The target is a DUF4242 domain-containing protein from Actinophytocola sp.

Target sequence, possibly one domain of the protein: MREAARYVSVGQVIRSYLVECYWPGVTTAAYAETVDRVAATALPADGGVRFLGSLLVPVDEVVFYRFSGQSRTDVERACTAAELPFQRVLEYVTTAPTPHPA

Starting minibinder: EEEEEEEEERRRRRRRRLRRHLAPYLPILEELRAAAANGDEDDDVYYYVVDQNGDVVLLFRRGDLDDVIEIFRALIRED

Computed backbone of the complex, before any changes:
């Protein structure tokens, strides 16, 4: 399958955060309720934190949340304010290597 | 050797198990993204990815599929 070309600005750095939450006893209903609450909650805009998406892995009883933000501390603060318990926050950075719009 | 060291080792083993469990699903998620690009399904519907026994392995909103793929890439790349 062929995909259309994508356009991304040169040198743009996108900071993403993966929040890992082990949740013993998690159910699909509890997970969906939590995701709906986080998606509807206004996270602190002064920190620039945005909720991007999440994943439940039921067998391993773990939930992952993705955020964008300025720092790990800002994401941790947003998670605490949203009452999301977490065990680990991983920062990673994506740089766009394609400078030419087609 | 203390309680903290033992707990950190347990966390490392748990993460390795998790990576091994999830890694085979990344190609399936990429195929799903290609198929979903041609569809009109609402972003708020949930996708259930199941194993051969019918047990749910992954649960996420359709609108989160790109982020789920990035979650997988981050987990695999960590080691």
């Amino acid at each position: 399958m062929r995909e259309a070309a994508r356009y991304v600005s040169v040198g743009q750095v996108i900071r993403s955060y993966l929040v890992e939450c082990y949740w013993p006893g998690v159910t699909t209903a509890a997970y969906a309720e939590t995701v709906d609450r986080v998606a509807a909650t206004a996270l602190p805009a002064d920190g620039g934190v945005r909720f991007l998406g999440s994943l439940l892995v039921p067998v391993d009883e773990v939930v992952f949340y993705r955020f964008s933000g300025q720092s790990r501390t800002d994401v941790e603060r947003a998670c605490t304010a949203a009452e999301l318990p977490f065990q680990r926050v991983l920062e990673y950075v994506t740089t766009a290597p394609t400078p030419h719009p087609a | 050797e203390e309680e903290e060291e033992e707990e950190e080792e347990r966390r490392r083993r748990r993460r390795r198990r998790l990576r091994r469990h999830l890694a085979p699903y990344l190609p399936i998620l990429e195929e799903l993204r290609a198929a979903a690009a041609n569809g009109d399904e609402d972003d708020d519907v949930y996708y259930y990815v199941v194993d051969q026994n019918g047990d749910v392995v992954l649960l996420f909103r359709r609108g989160d599929l790109d982020d789920v793929i990035e979650i997988f890439r981050a987990l695999i790349r960590e080691d």

The structures and binding effects described here may be plausible, but all are computed rather than measured.

Q: What happens when the starting binder takes the edits Asn38Ala and Ile71Thr?

A: The modelled interaction gets weaker. Ile71, in the binder's second helix, rests against target Leu18, Leu55, Phe64 and Arg66, while the smaller, polar threonine reaches only Leu18. Binder Glu70 also leaves target Arg66. Position 38 makes no steady contact either way, so poorer filling of this largely hydrophobic patch is the likely cause. The starting design remains the parent, the best design so far on which each mutant is built.

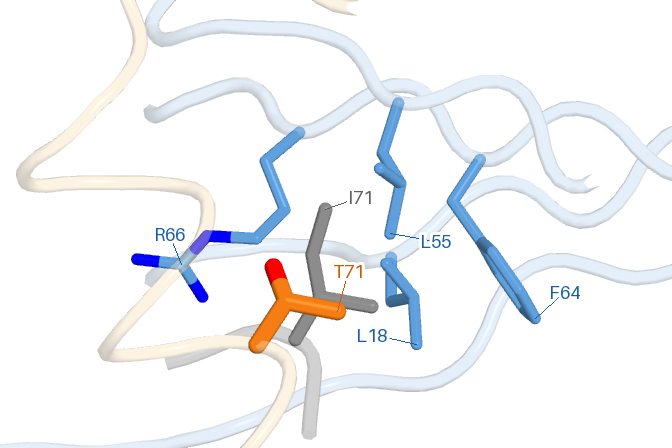
Ile71Thr beside target Leu18, Leu55, Phe64 and Arg66, with the old side chain gray, the new one orange and target residues blue. Each close-up shows one of several predicted models, with close polar atoms joined by dashes; only those that persist from model to model count as bonds in the text.

Q: How does a mutant with Leu18Ile, Leu22Thr, Ala34Ile and Val57Tyr compare?

A: Its modelled interface deteriorates. In the binder's first helix, Ile18 keeps target Asp60 and Phe64 but misses Val62, and Thr22 gives up leucine's contact with target Val57. The new Tyr57 leans on that valine instead, and position 34 stays out of contact. Binder Arg15 gains a salt bridge to target Glu20, but binder His21 loses its hydrogen bond to target Asp60. No single edit can be blamed.

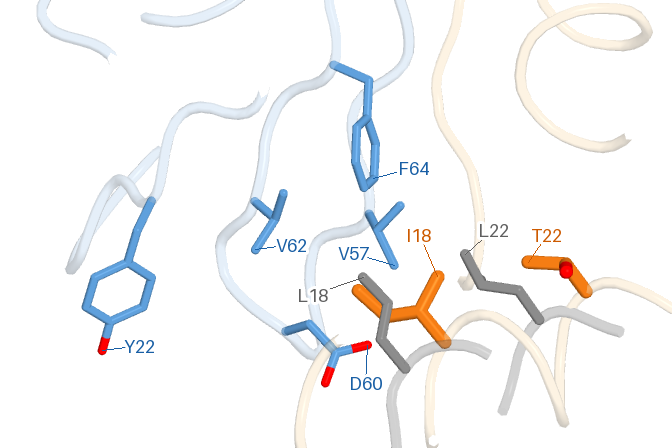
Leu18Ile and Leu22Thr near target Val57, Asp60, Val62 and Phe64.

Q: What about Arg14Glu, Val57Glu, Leu58Lys and Arg61His together?

A: The modelled interface deteriorates sharply, and the binder cannot be placed reliably. In the parent, Arg14 lies against target Tyr22 and hydrogen-bonds to the backbone of target Asp60, while Leu58, on the second strand, touches target Leu55. Binder Val57 and Arg61 only graze the target. Placing an acid near Asp60 and a charge against Leu55 could each be costly.

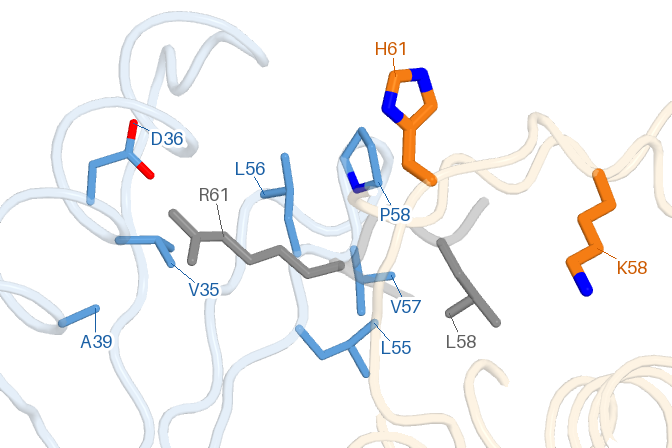
Arg61His and Leu58Lys overlaid on the parent's pose, near target Val35, Asp36 and Leu55.

Q: What do Leu59Met and Val68Trp do?

A: The modelled interaction holds about level. Met59 keeps leucine's contacts with target Thr28, Tyr31 and Leu56, including the backbone pairing with Leu56, and adds a hydrogen bond to Tyr31. Where binder Val68 touches just target Leu55, tryptophan also reaches Leu18, Ser54, Phe64 and Arg66. But the pose shifts, and the binder's first helix loses contacts with target Tyr22 and Asp60. Gains and losses may cancel, and the parent stays.

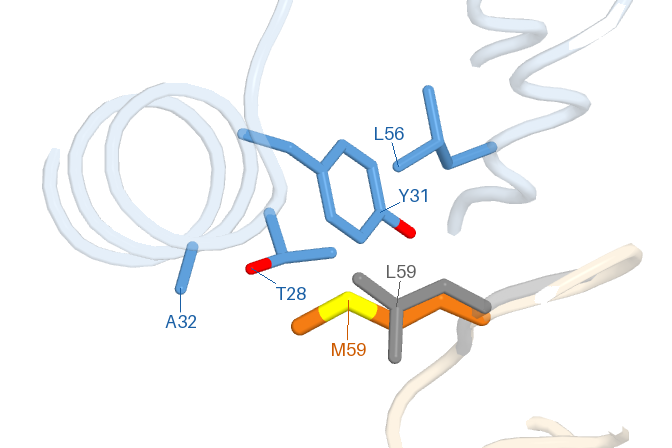
Leu59Met among target Thr28, Tyr31, Ala32 and Leu56.

Q: Do Asp55Arg and Glu78Ala make a difference?

A: Hardly any shows in the modelled interface, so neither is kept. Arg55, at a binder loop position previously out of contact, just brushes target Val59. Ala78 gives up glutamate's salt bridge to target Arg88, while binder Arg14 gains a hydrogen bond to target Tyr22. The salt bridge seems dispensable, as exposed ones near a chain end often are.

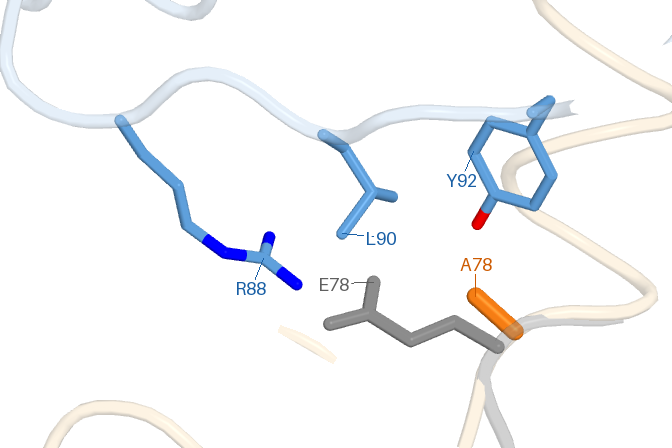
Glu78Ala near target Arg88, Leu90 and Tyr92.

Q: How do two methionines fare, Leu58Met and Leu75Met?

A: They make the modelled interaction weaker. Met58 still touches target Leu55. Met75, in the second helix, keeps target Phe64 but loses target Leu18. Methionine is more flexible than leucine and may fit less snugly, though the contacts do not settle which edit matters.

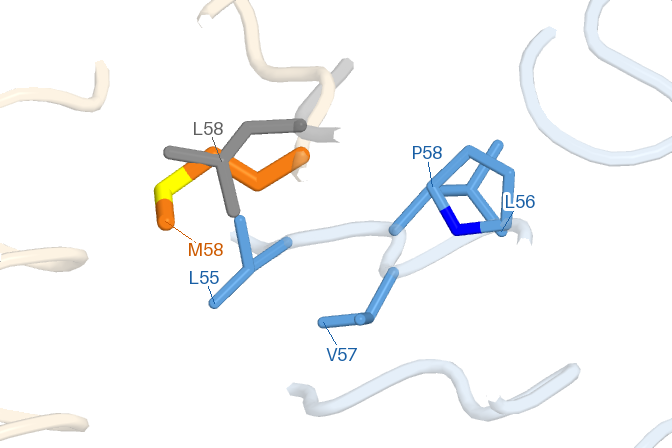
Leu58Met beside target Leu55, Leu56, Val57 and Pro58.

Q: What follows from Arg61Gln with Phe72Tyr?

A: The modelled interface deteriorates. Binder Arg61 only skims target Val35 and Asp36, and glutamine still skims Val35. The clearer change is in the second helix, where Phe72 sits against target Leu55 and tyrosine scarcely reaches it. An added hydroxyl may be unwelcome in these nonpolar surroundings.

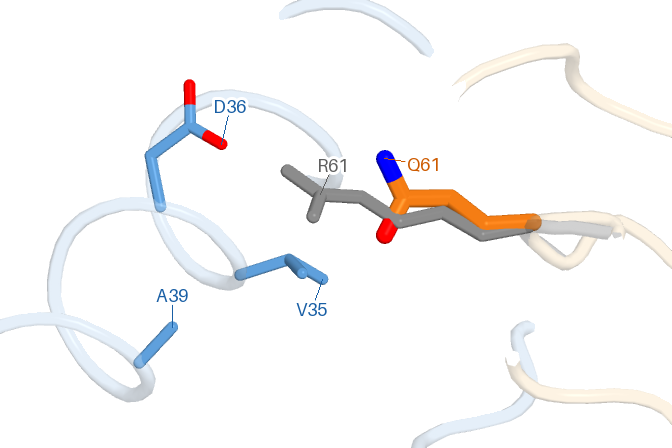
Arg61Gln near target Val35, Asp36 and Ala39.

Q: Suppose the edits are Tyr46Phe, Val56Ser, Phe60Leu and Phe72Asp?

A: The modelled interaction becomes much weaker, with no dependable pose. The parent's Phe60 and Phe72 both meet target Leu55, its Val56 meets target Pro58, and its Tyr46 lightly touches the target helix around Tyr31. Serine and aspartate replace hydrophobic contacts with polar groups, a plausible cause that these combined edits cannot confirm.

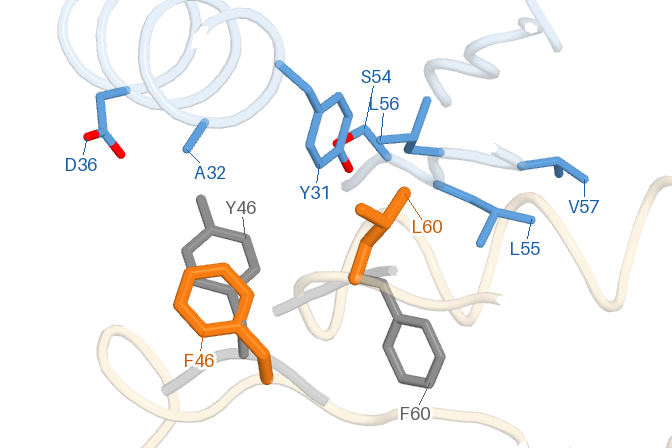
Tyr46Phe and Phe60Leu overlaid on the parent's pose, near target Tyr31, Ala32 and Leu55.

Q: And Val56Trp with Asp67Met?

A: Here the modelled interface deteriorates badly, leaving the binder's position uncertain. Binder Asp67 normally lies against target Leu52 and Gly53 and forms a salt bridge with target Arg66, which methionine cannot do. Tryptophan may also be too bulky for the loop position beside target Pro58. Either could account for the result.

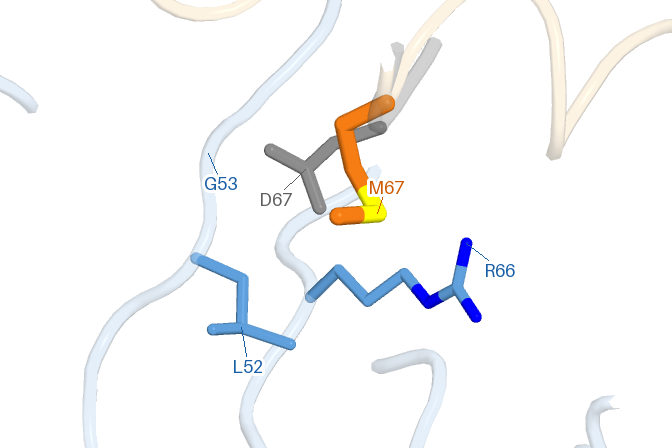
Asp67Met near target Leu52, Gly53 and Arg66.

Q: What is the effect of Leu22Ile, Asp64Asn, Glu70Gly and Leu75Ser?

A: A far weaker modelled interaction results, without a trustworthy pose. All four positions touch the target in the parent: Leu22 at target Val57, Asp64 at Gly53 and Ser54, Glu70 at Arg66, and Leu75 at Leu18 and Phe64. Glycine may loosen the second helix and serine removes hydrophobic bulk, but their shares cannot be separated.

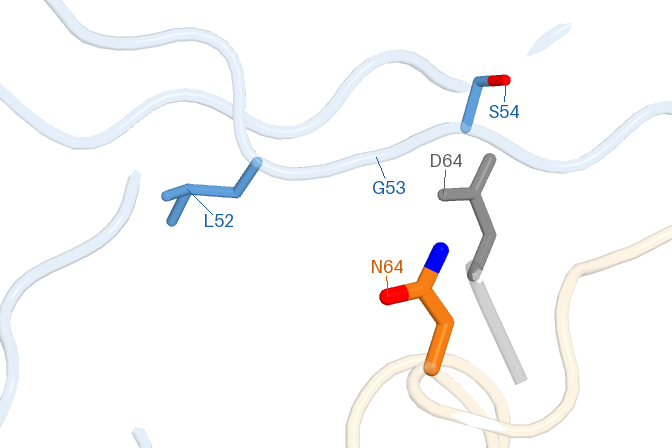
Asp64Asn beside target Leu52, Gly53 and Ser54.

Q: How about adding a carbon at two positions, with Val57Leu and Val68Leu?

A: The modelled interaction gets weaker. Both leucines meet the same target residues as the valines, with Leu68 still on target Leu55. Yet the pose shifts much as it does with Trp68: the binder's first strand gains contacts while its first helix loses target Tyr22 and Asp60. Extra bulk at 68 may displace the binder, and leucine lacks tryptophan's compensating reach.

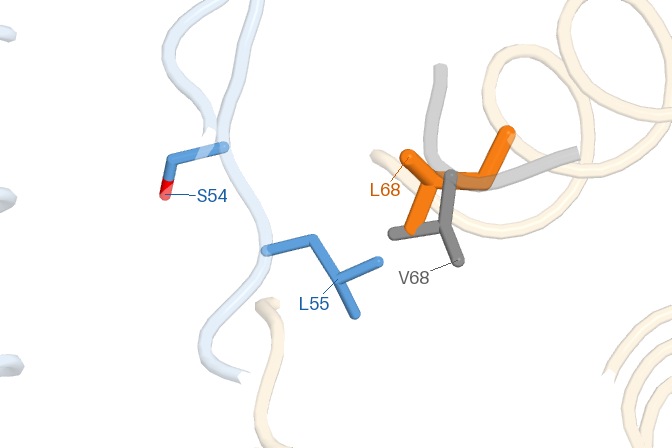
Val68Leu beside target Ser54 and Leu55.

Q: Where do Arg14Gln and Asp64Ile lead?

A: The modelled interface deteriorates severely, and no convincing pose emerges. Isoleucine has no side-chain group to reproduce binder Asp64's hydrogen bond to the backbone of target Ser54. Glutamine, shorter than arginine and uncharged, may not reach both target Tyr22 and Asp60. Polar anchors on both binder helices are plausibly disturbed at once.

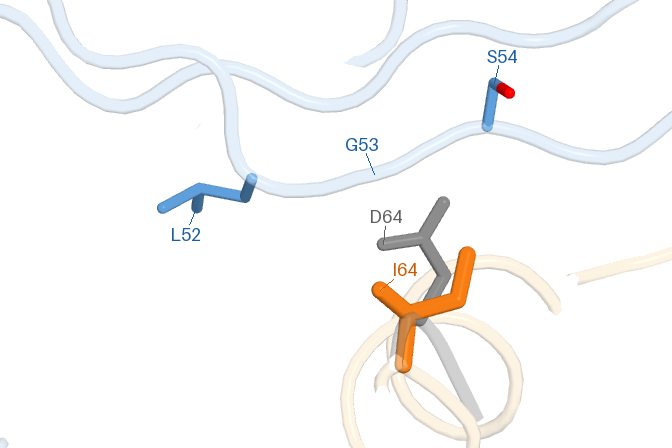
Asp64Ile near target Leu52, Gly53 and Ser54.

Q: What comes of His21Lys and Leu59Tyr?

A: The modelled interaction gets stronger, and this mutant becomes the parent. In the first helix, histidine's hydrogen bond to target Asp60 gives way to a lysine salt bridge. Tyr59 preserves the backbone pairing with target Leu56 and offers a broad ring to target Thr28 and Tyr31. Binder Leu18 loses target Val62. Better charge matching, better packing or both could explain the gain.

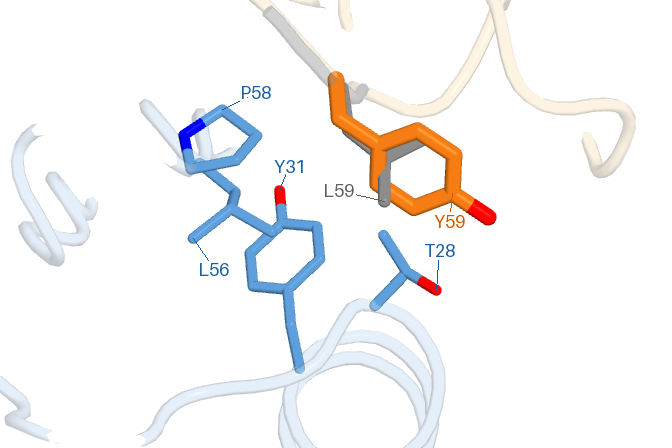
Leu59Tyr among target Thr28, Tyr31, Leu56 and Pro58.

Q: How does this parent respond to Arg61Tyr and Glu78Asp?

A: The modelled interface is essentially unchanged, and the edits are dropped. Tyr61 loses arginine's faint contact with target Val35. Asp78 keeps the salt bridge to target Arg88 and also touches target Leu90. Both positions appear to lie at a fairly forgiving rim.

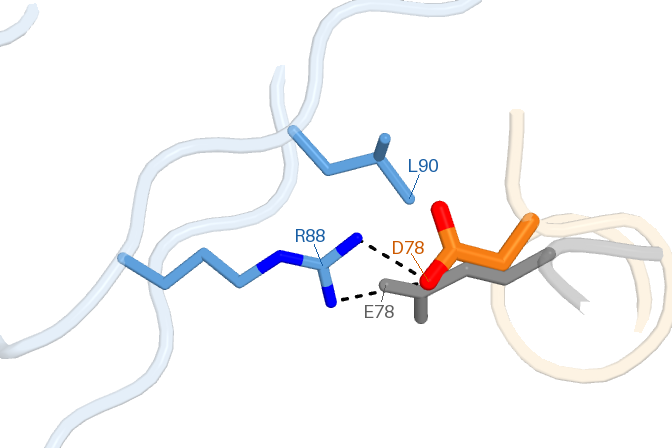
Glu78Asp beside target Arg88 and Leu90.

Q: What changes with Glu70Gln and Leu75Ile?

A: The modelled interaction stays about as strong, so the parent is retained. Gln70 lies against target Arg66 as glutamate does, suggesting that the charge is not essential. Ile75 keeps target Phe64 and loses target Leu18, just as Met75 does. That lost contact is therefore probably not enough to explain the methionine mutant's decline.

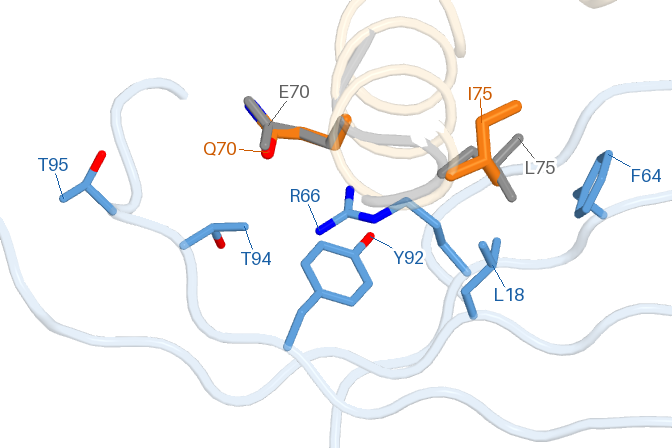
Glu70Gln and Leu75Ile near target Leu18, Phe64, Arg66 and Tyr92.

Q: What about Leu18Ile, Val45Thr, Gly63Arg and Asp79Asn?

A: The modelled interface improves, making this the new parent. The contacts do little to explain why. Ile18 keeps target Asp60 but loses target Phe64, the other three positions have no steady target contact, and binder Arg61 settles against target Val35. Replacing glycine might steady the second helix. Since Leu18Ile also appears in a weaker mutant, it cannot be credited alone.

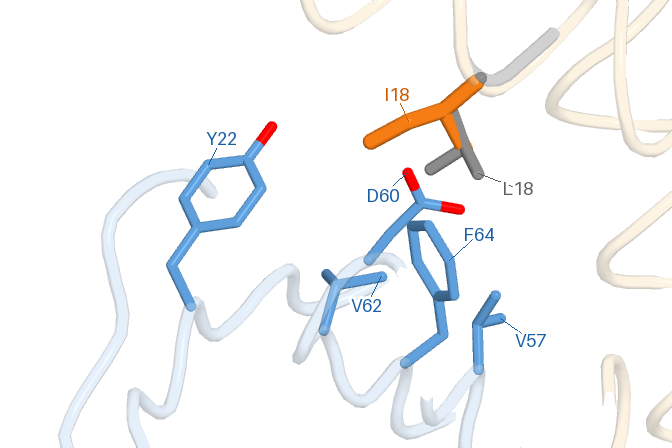
Leu18Ile near target Val57, Asp60, Val62 and Phe64.

Q: How do Arg15Tyr, Asp55Trp, Asp64Gln and Glu78Trp play out?

A: The modelled interaction gets far weaker. Tyr15 escapes arginine's like-charge pairing with target Arg88 and touches target Glu20 and Phe64. Trp55 grazes target Val59, Gln64 keeps the hydrogen bond to target Ser54, and Trp78 trades the Arg88 salt bridge for contact with target Leu90. Despite new salt bridges elsewhere, binder Arg14 loses its hold on target Tyr22 and Asp60. That may contribute, but the contacts leave the size of the decline unexplained.

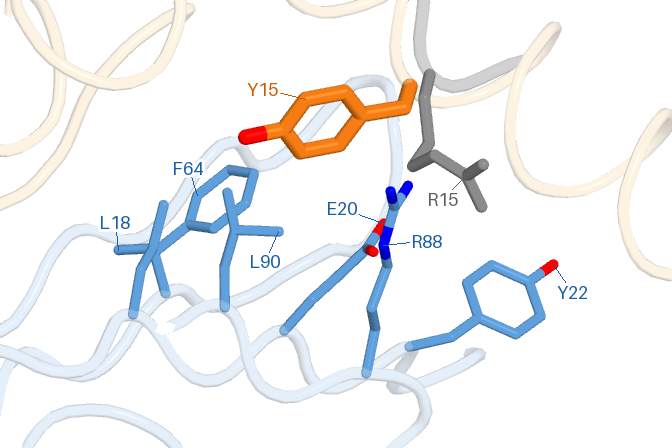
Arg15Tyr near target Glu20, Tyr22, Phe64 and Arg88.

The best design overall carries Leu18Ile, His21Lys, Val45Thr, Leu59Tyr, Gly63Arg and Asp79Asn. Its modelled interface is far better than the starting one and is predicted with confidence.

Final sequence: EEEEEEEEERRRRRRRRIRRKLAPYLPILEELRAAAANGDEDDDTYYYVVDQNGDVVLYFRRRDLDDVIEIFRALIREN

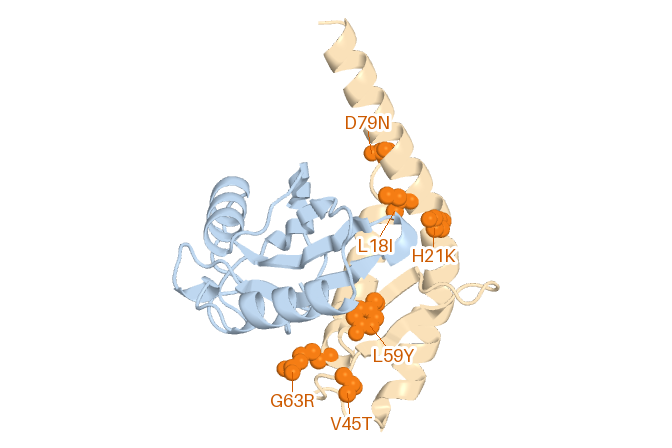
The final complex, with the target pale blue, the binder pale orange and side chains that differ from the start as orange spheres.

For this target, the predictions favor a hydrophobic center around target Leu18, Leu55 and Phe64. The binder covers it with Leu58, Phe60, Val68, Ile71, Phe72 and Leu75, with isoleucine also tolerated at 75. Beside it, binder position 59 pairs its backbone with target Leu56 and carries tyrosine against target Thr28 and Tyr31, while binder Leu22 and Val56 supply nonpolar contacts to target Val57 and Pro58.

Around that center, they favor matched polar partners: binder Arg14 and Lys21 toward target Asp60, binder Asp67 toward target Arg66, and binder Asp64 at the backbone of target Ser54. Every mutant that alters 14, 64 or 67 is predicted to be far weaker, though always in company with other edits. Binder positions 61, 70 and 78 look more permissive.

The predictions argue against polar or charged side chains in the hydrophobic center, and suggest caution with bulk at binder position 68, which accompanies a shifted pose. Added contacts alone do not ensure a stronger modelled interaction, especially when the first helix loses its hold near target Tyr22 and Asp60.